Client: The target is a DUF4314 domain-containing protein from Burkholderiales: MELTTRPARIVDPISYRVRPGCLQTIPVGPCLLERVDGRSIDIVWGEDGQRSAMLPVEAIEAARADGHLVVLD

The starting binder is a nanobody: EVQLLESGGGEVQPGGSLRLSCAASGFTIGSHSVSWYRQAPGKQREWVSTIRGDGSIGYAESVKGRFTISRDNAKNTLYLQMSSLRAEDTAVYYCAKFDIIVDPDSVELLSYWGQGTLVTVKP

Predicted starting complex, target first:
Amino acid sequence: MELTTRPARIVDPISYRVRPGCLQTIPVGPCLLERVDGRSIDIVWGEDGQRSAMLPVEAIEAARADGHLVVLD
Amino acid sequence: EVQLLESGGGEVQPGGSLRLSCAASGFTIGSHSVSWYRQAPGKQREWVSTIRGDGSIGYAESVKGRFTISRDNAKNTLYLQMSSLRAEDTAVYYCAKFDIIVDPDSVELLSYWGQGTLVTVKP
Repeated sequence: MELTTRPARIVDPISYRVRPGCLQTIPVGPCLLERVDGRSIDIVWGEDGQRSAMLPVEAIEAARADGHLVVLD
Repeated sequence: EVQLLESGGGEVQPGGSLRLSCAASGFTIGSHSVSWYRQAPGKQREWVSTIRGDGSIGYAESVKGRFTISRDNAKNTLYLQMSSLRAEDTAVYYCAKFDIIVDPDSVELLSYWGQGTLVTVKP
């Protein structure tokens, strides 16, 4: 099993709901995508990687398809 | 509340120029992707151009070199400068903003559209 870390860029803000009434936003800027397992990807941003969110793979793929996120490489 | 209001449409002769405006409220236009779309009579709505939150710009092939997207962050307004207009450019032009909201069980795509401004290029 290989841990894959990919550089990416948020090109339009992504909102995510941690739970009902708790909405957080991932701002425009550089980020890292780290596969946690086959179902989840950890997105890391901010200075020194201080902020992170673990999102379903489907959510990351939807954000890429919609043009909110671009994987660099 | 996100609101978008287009203006600047009208009639022009072929080869003419026109500048469309889209006044935005409820969000900061300089921090988000905002797009122009158009819909000719009897046709599907088609993408024209986008300026993204990071400042990158894209154009549909049919308008490259003729249309220029820009924004004025102080006025919170998006522009589309159209030149070398052709009959095929006749359409209602819309500005649009799309948000993505990710829930644990779903992904929600929210779309916000203006009411549109008509551009007619005379034959």

Which site are we discussing?

Consultant: It spans the target's strand residues Arg9, Ile14 to Arg17, Leu23 and Met54 to Pro56, a helical face from Glu58 to Asp66, and loop residues Val11 to Pro13, Val28 and His68. Numbering is sequential along each chain, without an antibody scheme. All structures and binding outcomes here are computed predictions, not measurements.

Client: Is D54Y, in the binder's CDR2, expected to enhance or reduce affinity?

Consultant: It is expected to reduce it. Neither the start nor this variant can be placed reliably on the target, so contacts cannot explain why. The start remains the template, meaning the best design so far, on which each trial builds.

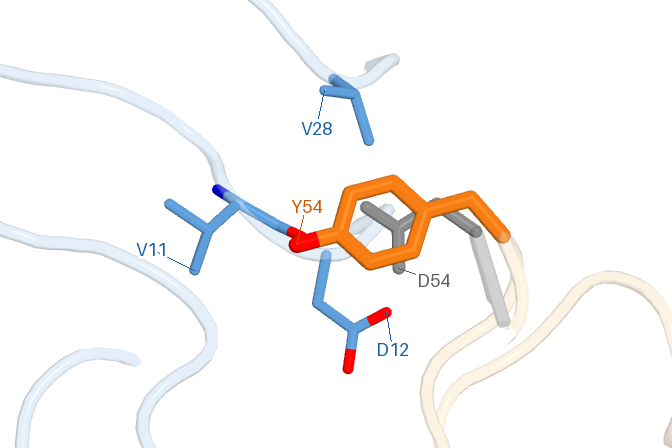
D54Y with the old binder laid onto the new pose, showing the old side chain in gray, the new in orange, and target Val11, Asp12 and Val28 in blue. Only one of the repeated predictions is pictured each time, with dashes for its possible hydrogen bonds; only those that persist from model to model count as bonds in the text.

Client: Should G53A, next door, keep, gain or lose binding?

Consultant: It is predicted to lose binding and is dropped. Alanine adds a methyl group and restricts the backbone, but with no dependable pose before or after, the cause stays open.

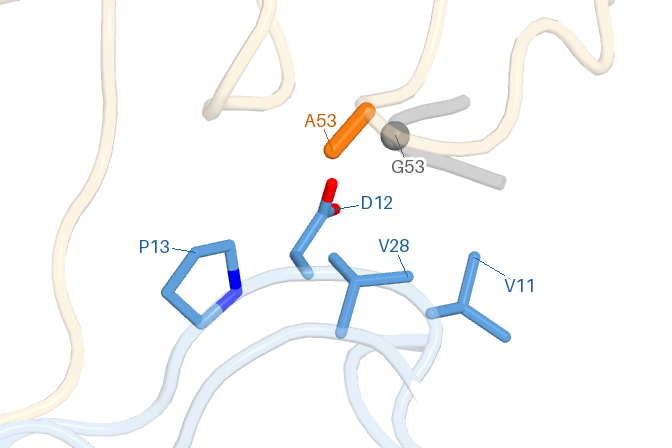
G53A with target Val11, Asp12, Pro13 and Val28.

Client: Does D103S, in CDR3, compromise recognition of the target?

Consultant: No, predicted recognition improves, and D103S enters the template. The binder now takes a defined position, its Ser103 grazing target Tyr16, Arg17, Leu55 and Pro56. A small neutral side chain may be easier to accommodate than a carboxylate, which is costly to shield from water, though such light contacts do not establish that.

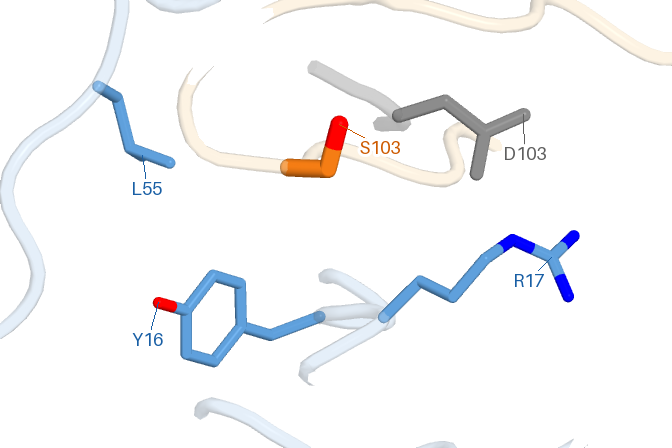
D103S with target Tyr16, Arg17 and Leu55.

Client: Is D54I a gain or a loss for binding, in your view?

Consultant: A large predicted loss. In the template, binder Asp54 forms a salt bridge with target Arg9 and lies against target Val11, their backbones hydrogen-bonded. The variant has no reliable placement. Isoleucine cannot pair with arginine's charge, nor could tyrosine earlier, which suggests the acid matters.

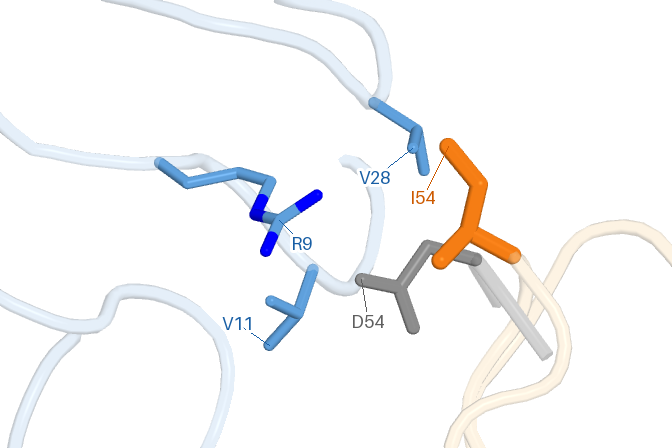
D54I laid onto the template's pose, with target Arg9, Val11 and Val28.

Client: Where does the CDR3 pair F98Y and I101H stand relative to the template?

Consultant: Far behind in predicted binding. Binder Phe98 hydrogen-bonds through its backbone to target His68, while binder Ile101 rests against target Ser15 and Arg17. With both side chains made more polar, no convincing complex emerges. Either mutation could be responsible.

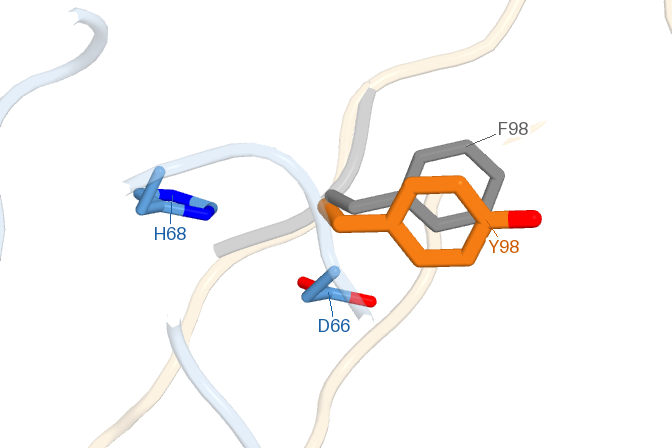
F98Y laid onto the template's pose, with target Asp66 and His68.

Client: Are S31P and H32W, in CDR1, expected to enhance or reduce affinity?

Consultant: They are expected to reduce it. Binder position 31 skims target Asp12 and Pro13 either way. Binder His32 sits against target Pro13, whereas the larger tryptophan only brushes that residue, Asp12 and Ser15. Binder Asp99 gains a hydrogen bond to target Ser15, but binder Gly53 and Asp54 lose their backbone bonds to target Val11, and Asp54 its packing there too. A bulkier, stiffer CDR1 may dislodge neighboring CDR2.

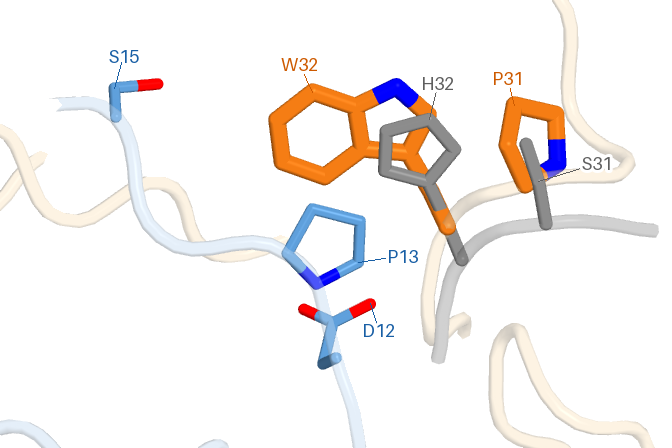
S31P and H32W with target Asp12, Pro13 and Ser15.

Client: Should R52I with I100M keep, gain or lose binding?

Consultant: It is predicted to lose heavily, and its placement becomes uncertain. In the template, CDR2's Arg52 leans on target Val11. CDR3's Ile100 nestles among target Ile14, Ala62, Ala63 and His68, its backbone bonded to that of target Ser15. Flexible methionine may fill this hollow between strand and helix less snugly, but its effect cannot be separated from that of R52I.

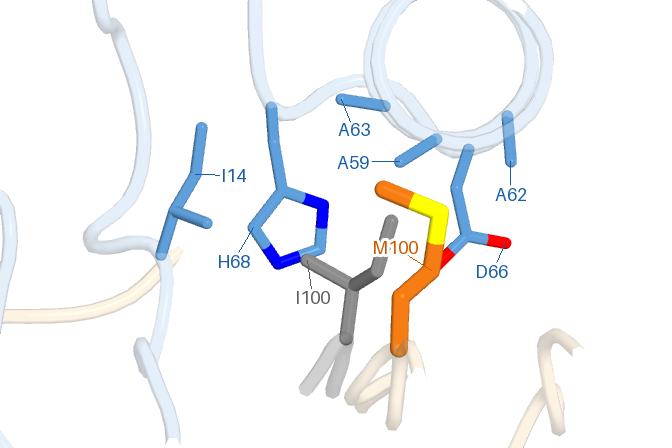
I100M laid onto the template's pose, with target Ile14, Ala62, Ala63 and His68.

Client: Do H32N and I101V compromise recognition?

Consultant: Yes, severely, according to the prediction, and no clear binding mode remains. Both mutations shorten binder side chains that touch the target: His32 at target Pro13, and Ile101 at target Ser15 and Arg17. Reduced packing at either spot is a plausible cause.

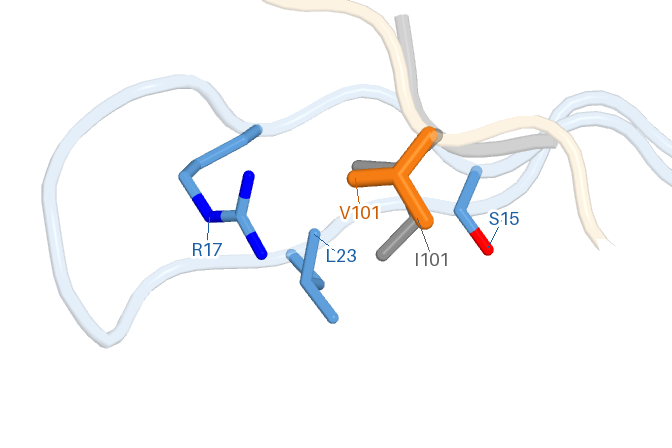
I101V with target Ser15, Arg17 and Leu23.

Client: Are P104L and D105S, in CDR3, a gain or a loss?

Consultant: A predicted gain, and both join the template. Binder Pro104 rests on target Tyr16, while the leucine lightly meets target Met54 and Pro56. Binder Asp105 grazes target Pro56, while the serine makes no lasting contact. Elsewhere, binder Leu109 settles against target Asp66, although hydrogen bonds from binder Ser33 to target Asp12 and from binder Asp54 to target Val11 disappear. The benefit may come from the loop rearranging, since the new side chains touch so little.

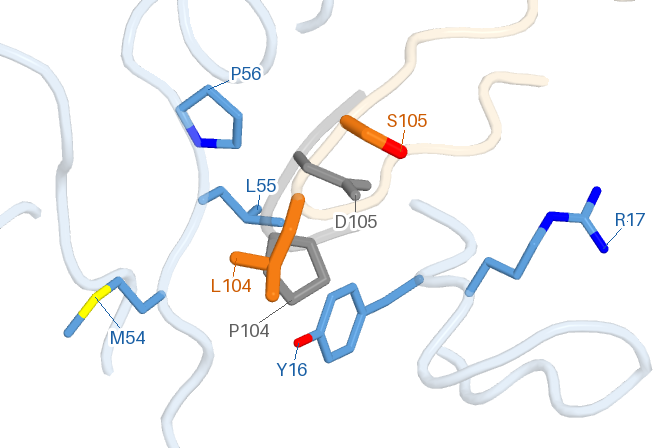
P104L and D105S with target Tyr16, Met54 and Pro56.

Client: Where does S33I with G53E stand against the template?

Consultant: Far behind in modelled binding, without a trustworthy pose. In CDR1, Ser33 hydrogen-bonds to the backbone of target Val11 and sits against target Asp12, which its own backbone also bonds. Binder Gly53 pairs backbone to backbone with target Val11. Such a close approach probably leaves little room for larger residues, and isoleucine also lacks serine's hydroxyl.

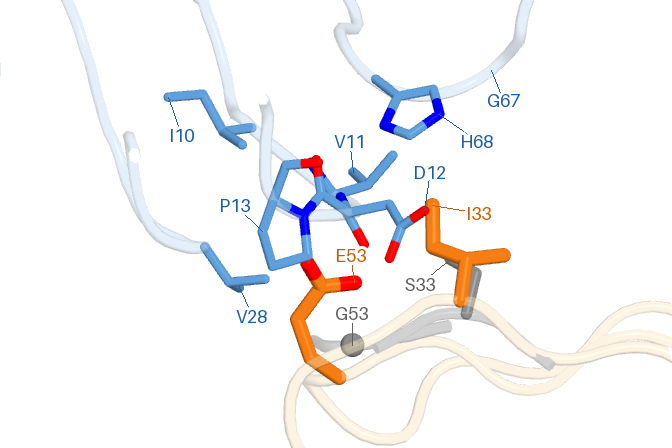
S33I and G53E laid onto the template's pose, with target Val11, Asp12, Pro13 and Val28.

Client: Are S33K and I100N expected to enhance or reduce affinity?

Consultant: They are expected to reduce it sharply, leaving the binder's position unresolved. Lysine puts a long chain where binder Ser33 fits against target Val11 and Asp12. Asparagine puts a polar amide into the largely hydrophobic hollow beside target Ile14. Either could do the damage.

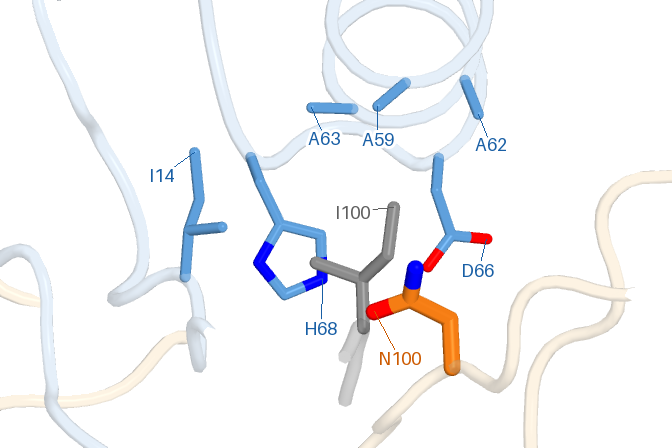
I100N laid onto the template's pose, with target Ile14, Ala62, Ala63 and His68.

Client: Should I100L with L104S keep, gain or lose binding?

Consultant: It is predicted to lose binding, though it still docks. Binder Leu100 retains the backbone bond to target Ser15 and the packing with target Ile14, Ala63 and His68, but loses Ala62. Binder Ser104 skims target Met54 and Pro56, as leucine does, and also Tyr16. The hydrogen bonds that binder Ser33 and Asp54 lost earlier return, yet do not compensate. Hydrophobic fit at one or both mutated positions may count for more.

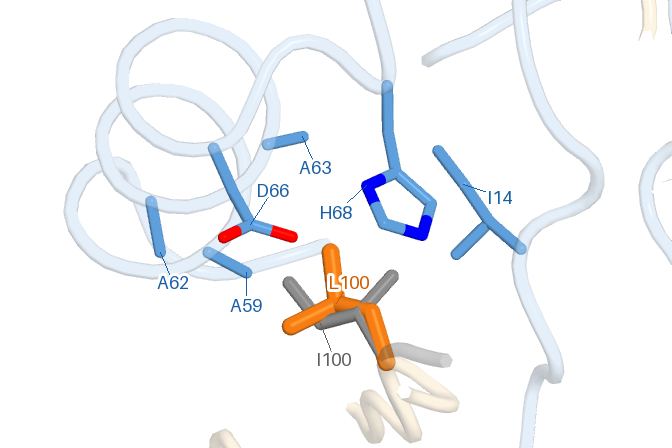
I100L with target Ile14, Ala62, Ala63 and His68.

Client: Do V102T and V107W, in CDR3, compromise recognition?

Consultant: Yes, predicted recognition suffers greatly, and the pose becomes unreliable. Binder Val102 tucks among target Ile14, Tyr16, Leu55 and Ala59, while its backbone pairs with target Ser15 and Arg17 like an added strand. Binder Val107 lies against the target helix at Ala59 and Ala62. Threonine may bury a hydroxyl unfavorably, and tryptophan may crowd the helix; this trial cannot distinguish the two.

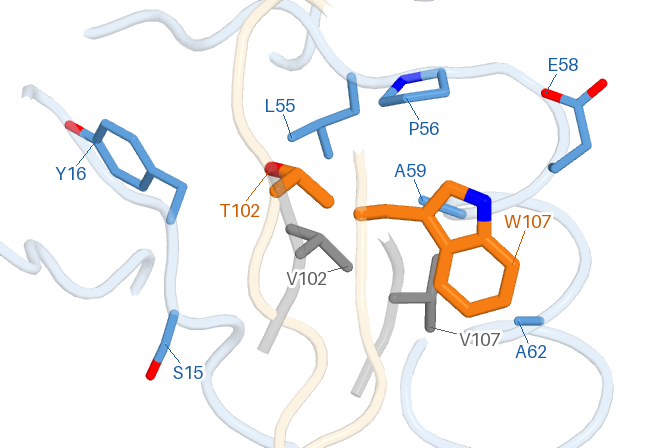
V102T and V107W with target Tyr16, Leu55, Ala59 and Ala62.

Client: Is S33R with E108D a gain or a loss?

Consultant: A large computed loss, with no settled arrangement. CDR3's Glu108 forms a salt bridge with target Arg17, and aspartate keeps the charge but may lack the reach. Arginine probably crowds binder Ser33's place beside target Val11 and Asp12. Larger residues at position 33 fare poorly in each trial so far, though always alongside another mutation.

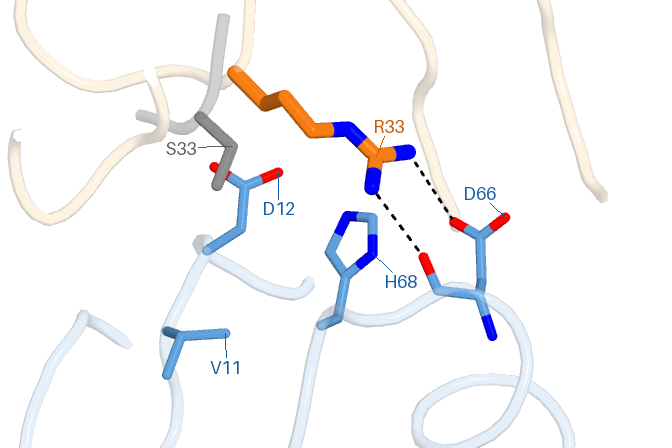
S33R with target Val11, Asp12, Asp66 and His68.

Client: Where does S103P with L104S stand relative to the template?

Consultant: Far behind in predicted binding, and it cannot be placed with confidence. Binder Ser103 lies against target Arg17, and binder Leu104 brushes target Met54 and Pro56. Because the earlier variant carrying L104S still docks, suspicion falls on proline, which could distort the backbone pairing of binder Val102 next door. S103P is not tested alone, however.

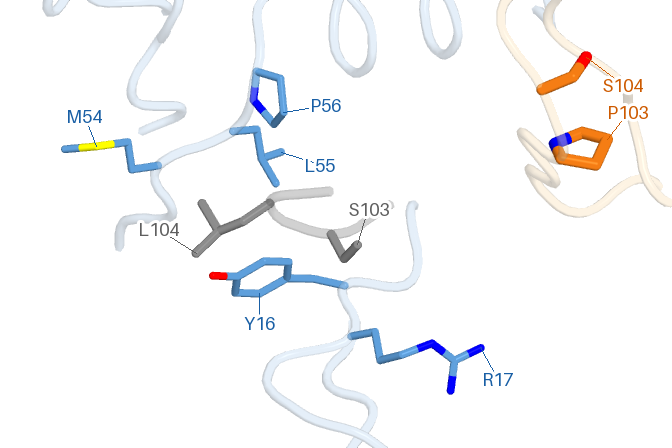
S103P and L104S laid onto the template's pose, with target Arg17, Met54 and Pro56.

Client: Are H32Y and F98N expected to enhance or reduce affinity?

Consultant: They are expected to enhance it, and both are kept. Binder Tyr32 rests on target Pro13 as histidine does, and aromatic rings generally pack well against proline. Binder Asn98 gives up phenylalanine's backbone hydrogen bond to target His68 and only grazes target Asp12, Asp66 and His68. A small amide may suit those polar surroundings, but the contacts neither explain the gain nor assign it to one mutation.

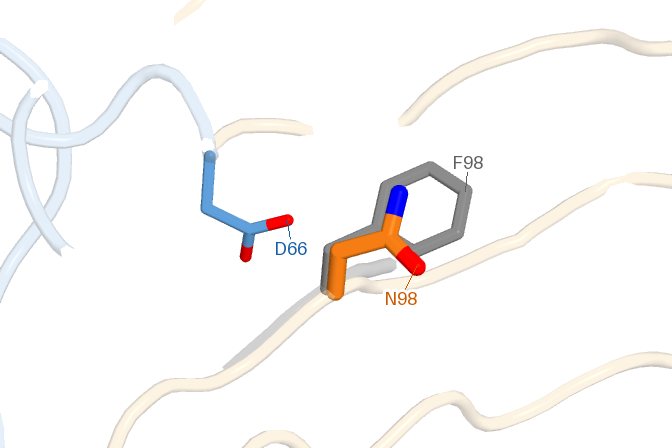
F98N with target Asp66.

Client: Which design is best overall?

Consultant: The one carrying H32Y, F98N, D103S, P104L and D105S. It is predicted to bind far better than the start, with moderate confidence in the modelled interface. Its sequence is: EVQLLESGGGEVQPGGSLRLSCAASGFTIGSYSVSWYRQAPGKQREWVSTIRGDGSIGYAESVKGRFTISRDNAKNTLYLQMSSLRAEDTAVYYCAKNDIIVSLSSVELLSYWGQGTLVTVKP

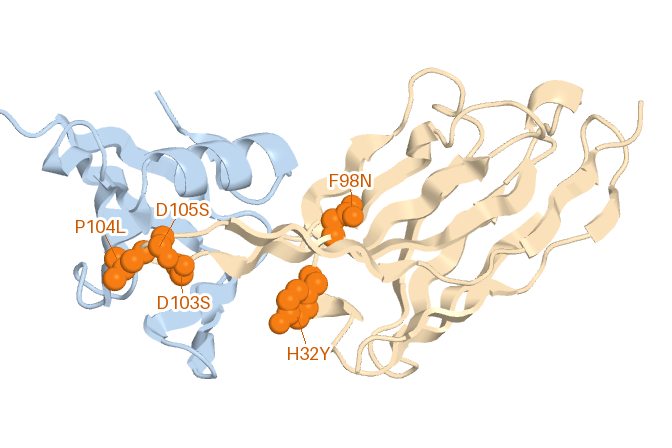
The whole final complex, with the target in pale blue, the binder in pale orange, and side chains that differ from the start as orange spheres.

Client: What does this target want from a binder?

Consultant: The predictions favor a CDR3 that pairs its backbone with target Ser15 and Arg17 and sets branched hydrophobic side chains, Ile100 and Val102, between the target's strand and helix. Around that core, binder Ile101 covers target Ser15 and Arg17, while binder Leu104, Val107 and Leu109 meet target Met54, Ala59 and Asp66, respectively. Small, neutral Ser103 in the binder is the only improvement isolated by a single mutation.

At the target's Val11 to Pro13 loop, they favor a medium-sized ring such as tyrosine at binder position 32, with small Ser33 and Gly53 allowing close hydrogen bonding. They also favor keeping binder Glu108 opposite target Arg17, and binder Asp54 against target Val11, although its salt bridge to target Arg9 is not evident in the final design.

They disfavor replacing binder Gly53 with alanine or Asp54 with a bulky uncharged residue. Less certainly, because those mutations come in pairs, they argue against bulk at binder positions 33 and 107, polar or reshaped side chains at 100 to 102, proline at 103 and a shorter acid at 108.